User: The target is a phage tail fiber protein from Bosea sp. Root670.

Target sequence: MANLTSYARKKLGDHLVGHAAWTMPSPVYLALFTADPGLSGSFAAEVAGGDYARVNISAALSDADPTSGLIVNSTIITFPTPSASWGVVSHVGLCDAAAAGNLLTRQPLSVARLISSGDPFMLLEGQIQFSFA

Starting nanobody, numbered sequentially: EVQLVESGGGLVQTGDSLRLSCAASGSLSGNNVMAWFRQAPGKQRELVARVTYDGDTDYADFAKVRFTISRDTAKQTVYLQMSSLRPEDTAVYYCAVYTVSGEYWGQGTQVTVSS

Modelled complex:
Amino acid sequence: MANLTSYARKKLGDHLVGHAAWTMPSPVYLALFTADPGLSGSFAAEVAGGDYARVNISAALSDADPTSGLIVNSTIITFPTPSASWGVVSHVGLCDAAAAGNLLTRQPLSVARLISSGDPFMLLEGQIQFSFA
Amino acid sequence: EVQLVESGGGLVQTGDSLRLSCAASGSLSGNNVMAWFRQAPGKQRELVARVTYDGDTDYADFAKVRFTISRDTAKQTVYLQMSSLRPEDTAVYYCAVYTVSGEYWGQGTQVTVSS
Repeated sequence: MANLTSYARKKLGDHLVGHAAWTMPSPVYLALFTADPGLSGSFAAEVAGGDYARVNISAALSDADPTSGLIVNSTIITFPTPSASWGVVSHVGLCDAAAAGNLLTRQPLSVARLISSGDPFMLLEGQIQFSFA
Repeated sequence: EVQLVESGGGLVQTGDSLRLSCAASGSLSGNNVMAWFRQAPGKQRELVARVTYDGDTDYADFAKVRFTISRDTAKQTVYLQMSSLRPEDTAVYYCAVYTVSGEYWGQGTQVTVSS
């Protein structure tokens, strides 16, 4: 709940109680942000330019743990090499599209990272985590 | 403080082999990924190969056949064995270590492959 956006909360909630079906987002993408996108899931602070692109992480995410509900990235996530600075990336978020679309979750990185031009960026196993509890 | 020192670069001829080494001084905690990148003049730095703490490897397409990455976890050292070198492999080769809190970079070692 802490990580879910308003969009995701409503879609999951309505689906769970049988009021409105929600089609599974597929594929899912990871987006980078220079500030918290917030409950509203704003893309205003999403990285732009410098050859930045969201990364399809559908294959990198674990199934939800049957006890805790925890989902983690079970493989390394690698972003395109920046051709210009992406700024200080402080948050990441799960999206339902490669561009535009809806933000489903957001979370802070444990350490904000300055991503300079030419410096490849990757996230290690376990750095992306979320659950529905 | 972690510092990375590359070695093994130099001038070689087409078809030669060369082994790069990179040792981390200081303590690396937790799971980490050690990697080699390269940067040719006028080009962006590009991944050559990476190896996880558990030993899983991943290679750029140009490196899959001719290069082998390995690590010695006890010595905190990563190696890149390069064979069948070509002039296109001429670049500065950089060692990197990625951790959950950030990354460390070496100063680079020059590899020059003459015709």

Advisor: All structures and binding effects here are computed rather than measured, so they may be mistaken.

User: What do Val100Asn and Gly102Asn do in the nanobody's CDR3?

Advisor: Predicted affinity falls, and the starting design stays ahead. Val100 packs against the target's Gln127 and hydrogen-bonds to it through the backbone, while Gly102 only grazes the target's Arg113. The mutant has no reliable modelled pose. Replacing a hydrophobic valine with a polar amide may cost packing, but the two edits cannot be separated.

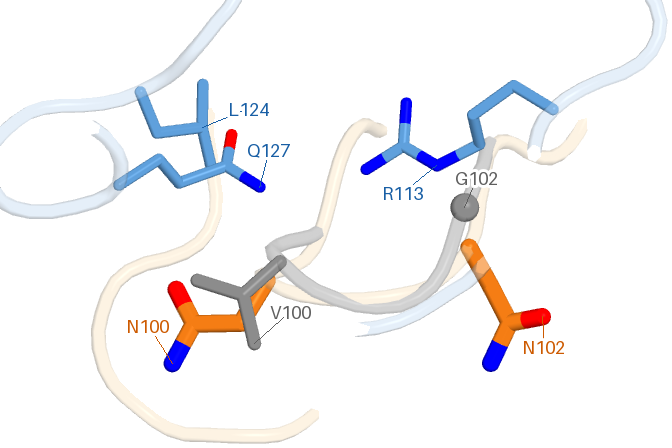
Val100Asn and Gly102Asn are overlaid on the earlier pose near target Arg113, Leu124 and Gln127, with old side chains gray, new ones orange and target residues blue. Only one of the repeated predictions is pictured each time, with dashes for its possible hydrogen bonds; only those that persist from model to model count as bonds in the text.

User: How about Asn31Asp in CDR1 with Ser101Pro in CDR3?

Advisor: This mutant is expected to be a weaker binder, so neither edit is kept. Asn31 brushes the target's Leu124, and Ser101 lightly touches its Val111 and Arg113. Such faint contacts do not explain the loss, and the mutant's placement is uncertain.

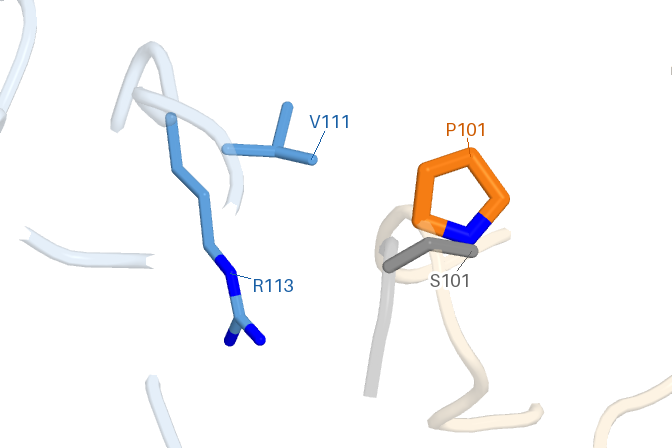
Ser101Pro is shown with target Val111 and Arg113.

User: And Ser101Asp by itself?

Advisor: It is predicted to be damaging to the starting design and is set aside. An acid near the target's Arg113 looks reasonable, but no dependable pose emerges to show where the aspartate goes.

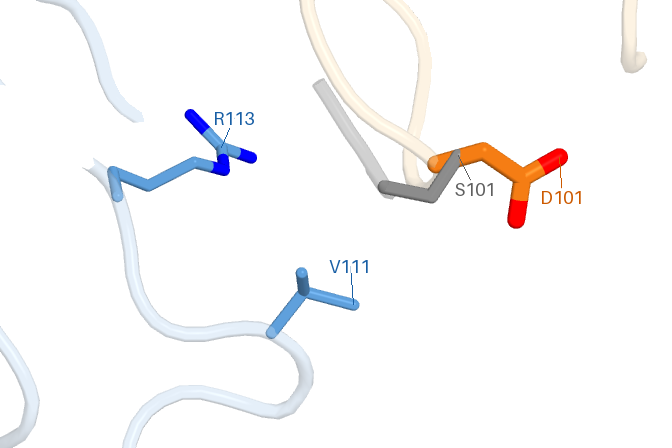
Ser101Asp is overlaid on the earlier pose beside target Val111 and Arg113.

User: What happens with Tyr98Leu and Ser101Arg, both in CDR3?

Advisor: They are predicted to destabilize the complex and are dropped. Tyr98 hydrogen-bonds to the backbone of the target's Pro120 and packs against its Met122. Leucine cannot make that side-chain bond, and Arg101 could put a positive charge near the target's Arg113. Either might matter, but the new contacts cannot be modelled with confidence.

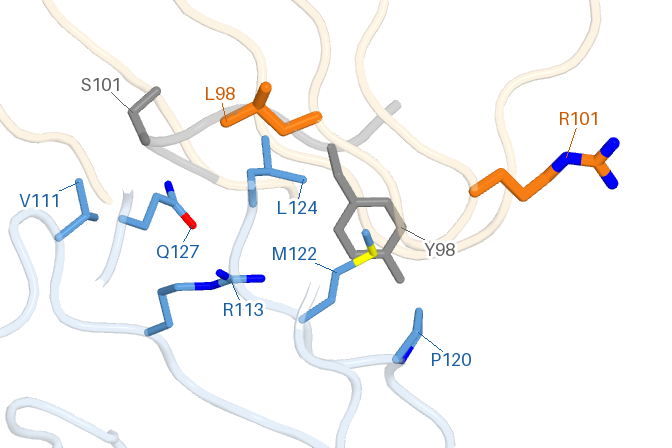
Tyr98Leu and Ser101Arg appear with target Val111, Arg113, Pro120 and Met122.

User: What about Asp56Lys in CDR2?

Advisor: Predicted affinity rises, making this the best design so far. Asp56 has no lasting contact with the target, whereas Lys56 forms a salt bridge with the target's Glu125. A long, positive side chain suits that acid, and the pairing apparently outweighs the nanobody's Asp54 now lying close to the same negative charge.

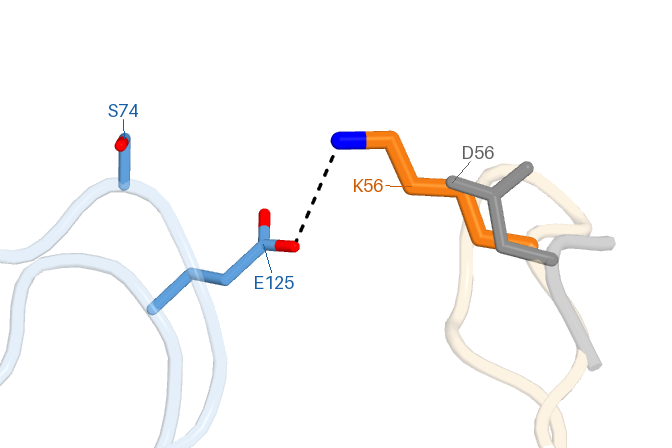
Asp56Lys is shown with target Ser74 and Glu125.

User: With Lys56 in place, what do Thr99Glu and Glu103His do in CDR3?

Advisor: The pair is predicted to be advantageous, and both are carried forward. Position 99 only skims the target's Arg113 and Leu124, before and after. Glu103 gives up a salt bridge with Arg113, but His103 hydrogen-bonds to both Arg113 and the target's Asp119, and packs against the latter. The nanobody's framework Trp105 also gains a hydrogen bond to Asp119. Histidine can donate and accept hydrogen bonds, which may suit this patch of mixed charge, though neither edit is tested alone.

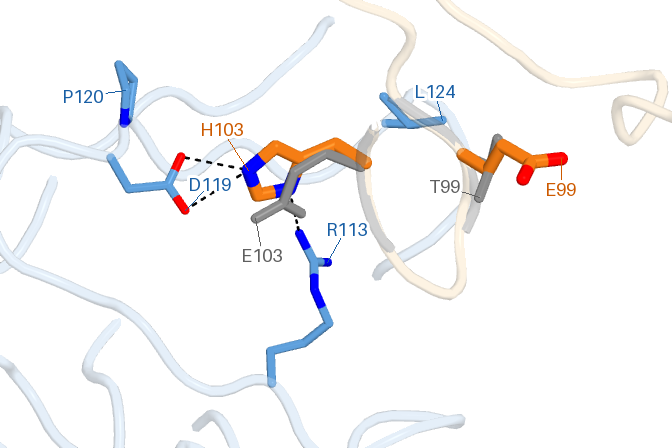
Glu103His and Thr99Glu appear with target Arg113, Asp119, Pro120 and Leu124.

User: How does Tyr98Met fare?

Advisor: Predicted affinity falls sharply against the best design so far, so tyrosine stays. Methionine is hydrophobic but has neither a flat ring nor a hydroxyl to bond with the target's Pro120 backbone. The mutant's pose is unresolved, but this single edit suggests that greasy bulk is not enough here.

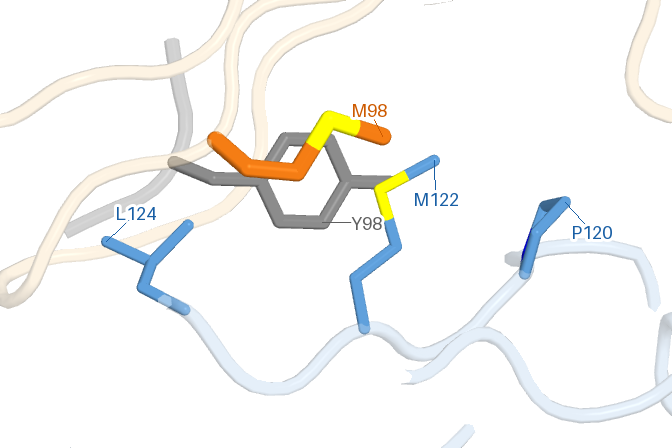
Tyr98Met is shown with target Pro120, Met122 and Leu124.

User: And Tyr98Ala?

Advisor: It is expected to be a much weaker binder and is discarded. No trustworthy pose emerges, but a methyl group presumably can neither reach the target's Pro120 backbone nor replace the ring against its Met122.

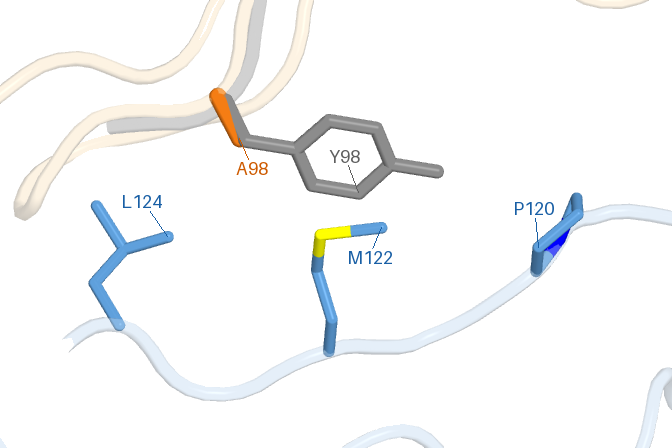
Tyr98Ala is overlaid on the earlier pose near target Pro120, Met122 and Leu124.

User: What if Asn31Lys is combined with Tyr98Asn?

Advisor: The combination is predicted to be highly damaging and is not kept. In the best design so far, Asn31 hydrogen-bonds to the backbone of the target's Glu125, so both edits replace residues bonded to the target's main chain. Asn98 is polar but probably too short to stand in for tyrosine. With the binding arrangement uncertain, the loss cannot be divided between them.

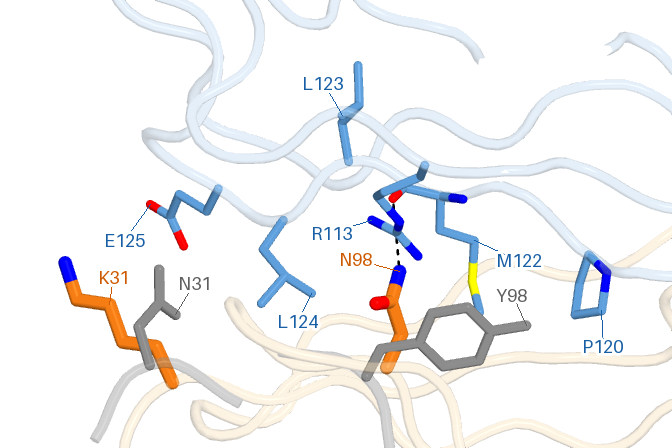
Tyr98Asn and Asn31Lys appear with target Pro120, Met122, Leu124 and Glu125.

User: What about Tyr98Arg with Gly102Ser?

Advisor: These are predicted to destabilize the complex severely, and both are dropped. Gly102 hardly contacts the target's Arg113, while Tyr98 has its bond to Pro120 and packing on Met122 to lose. A flexible, charged arginine may fit that largely nonpolar spot poorly, although there is no credible pose to confirm it.

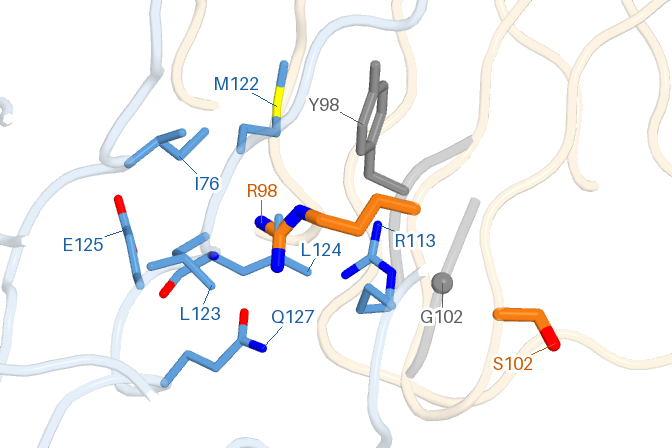
Tyr98Arg and Gly102Ser are overlaid on the earlier pose near target Arg113, Met122 and Leu124.

User: How do Tyr98Trp and Val100Pro compare?

Advisor: Predicted affinity falls, so the best design so far is unchanged. Trp98 keeps the hydrogen bond to the target's Pro120 backbone and packs against Pro120 and Met122. Pro100 rests on the target's Leu124 but loses valine's packing and backbone bond with Gln127. The nanobody's Asn31 gains packing on Leu124, while its Ser101 loses packing it has by now made on Val111. Proline lacks a backbone NH and constrains the loop, making it a plausible cause, but tryptophan may contribute too.

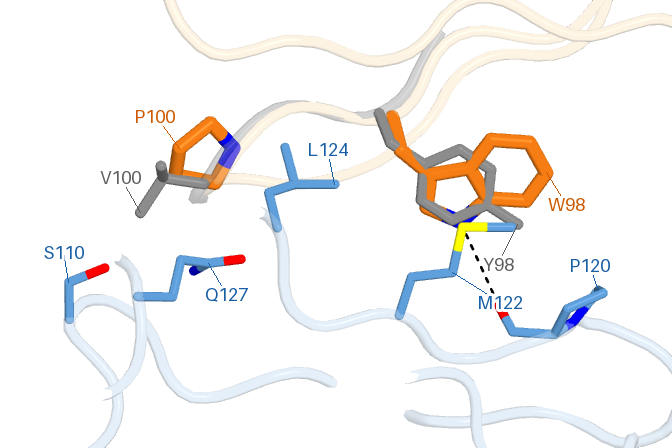
Val100Pro and Tyr98Trp appear with target Pro120, Met122, Leu124 and Gln127.

User: And Tyr98Ala together with Ser101Arg?

Advisor: A far weaker binder is expected, and neither edit is retained. Tyr98's contacts with the target's Pro120 and Met122 are at stake, as is Ser101's with Val111, and the mutant cannot be placed reliably. Tyr98Ala alone already causes a large predicted loss, so this says little about arginine.

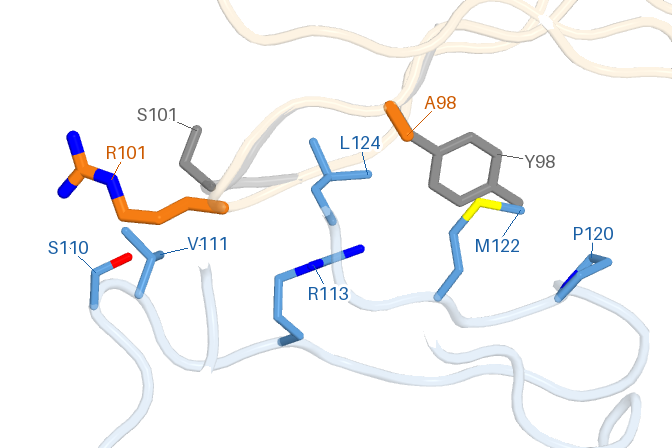
Tyr98Ala and Ser101Arg are overlaid on the earlier pose near target Val111, Arg113, Pro120 and Met122.

User: What does Ser101Asp do on the current design?

Advisor: Here it is predicted to stabilize the complex, giving a new best design so far. Asp101 keeps serine's packing on the target's Val111 and adds a hydrogen bond to its Ser110. The nanobody's Asn31 and Phe37 also gain packing on the target's Leu124 and Met122, respectively. The same edit lowers predicted affinity in the starting design, which lacks Lys56, Glu99 and His103. Perhaps those changes seat the loop so that the carboxylate can reach Ser110.

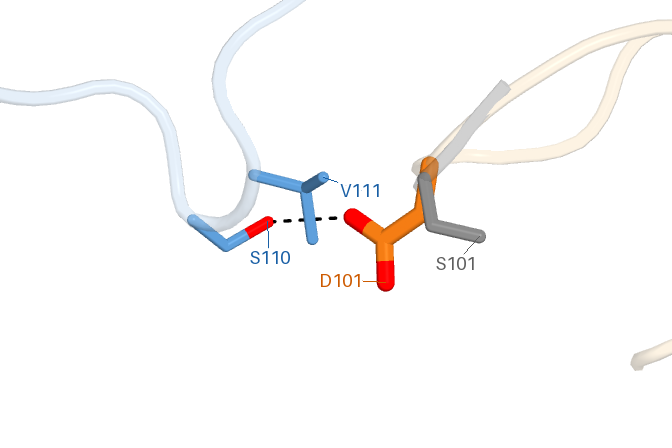
Ser101Asp is shown with target Ser110 and Val111.

User: What about Arg50Ser in CDR2 with Gly102Ser?

Advisor: This mutant is expected to be a stronger binder, and both edits are kept. Arg50 packs against the target's Ile76 and Met122 and hydrogen-bonds to its Thr78, whereas Ser50 only brushes Ile76. Position 102 stays in faint contact with the target's Arg113.

Elsewhere, the nanobody's Val33 trades packing on Ile76 for Met122, which its Phe37 leaves. Its Arg45 gains a backbone hydrogen bond to the target's Thr81, and Lys56 adds packing on Glu125. Removing a bulky arginine may let the surfaces settle together differently, but neither edit can be credited alone.

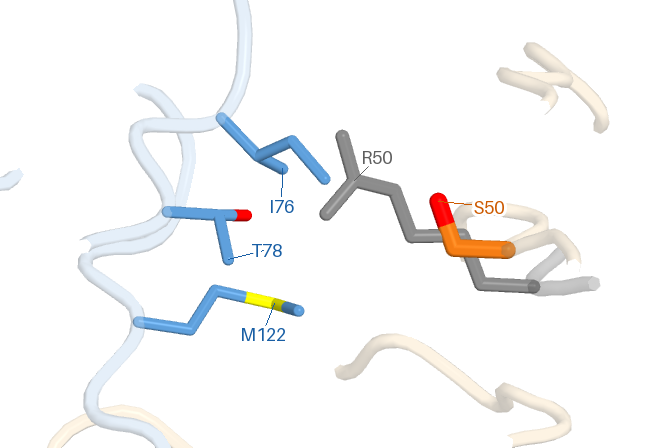
Arg50Ser is shown with target Ile76, Thr78 and Met122.

User: And Asp58Ser in CDR2 with Val100Ile?

Advisor: They are predicted to be tolerated, with essentially no change, so the best design so far stands. Neither residue at position 58 makes a persistent target contact. Ile100 preserves the packing and backbone bond with the target's Gln127 and also reaches its Leu124, without an evident gain for the pair.

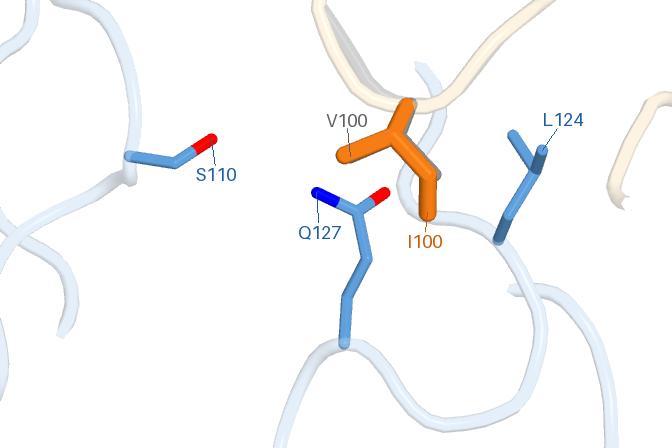
Val100Ile is shown with target Ser110, Leu124 and Gln127.

User: Which design is best overall, and what does this target want?

Advisor: The best carries Arg50Ser, Asp56Lys, Thr99Glu, Ser101Asp, Gly102Ser and Glu103His. It has a confidently modelled interface and is predicted to bind far more strongly than the start.

Its sequence: EVQLVESGGGLVQTGDSLRLSCAASGSLSGNNVMAWFRQAPGKQRELVASVTYDGKTDYADFAKVRFTISRDTAKQTVYLQMSSLRPEDTAVYYCAVYEVDSHYWGQGTQVTVSS

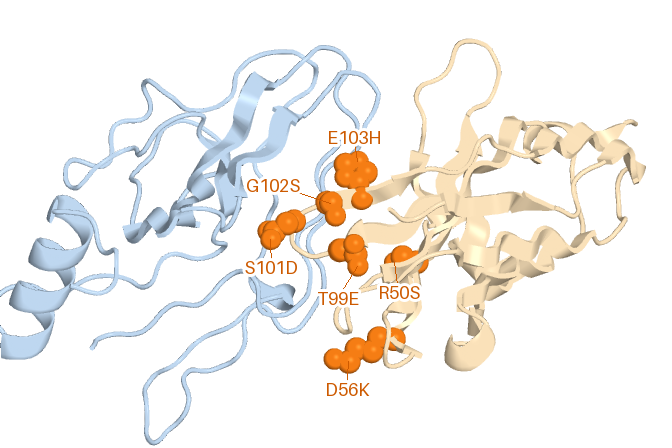
The whole final complex shows the target in pale blue, the nanobody in pale orange and the changed side chains as orange spheres.

The predictions favor an aromatic hydrogen-bond donor at nanobody position 98, against the target's Pro120 and Met122. Tyrosine is best supported, and every mutant replacing it fares worse. At 100 they favor valine or isoleucine, with the backbone bond to the target's Gln127 intact. Around this core, the nanobody's Asn31, Val33, Phe37 and Trp105 cover the target's Pro120, Met122 and Leu124, while framework Gln44 and Arg45 meet the loop around its Thr81.

Among polar contacts, they favor a positive side chain at 56 for the target's Glu125, histidine at 103 for its Arg113 and Asp119, and aspartate at 101 for its Ser110, the last only once the earlier gains are in place. His103 is supported only alongside Glu99, and a small serine at 50 only alongside Ser102. The predictions argue against nonaromatic residues at 98 and, less firmly because those edits come in pairs, against proline or asparagine at 100 and proline or arginine at 101.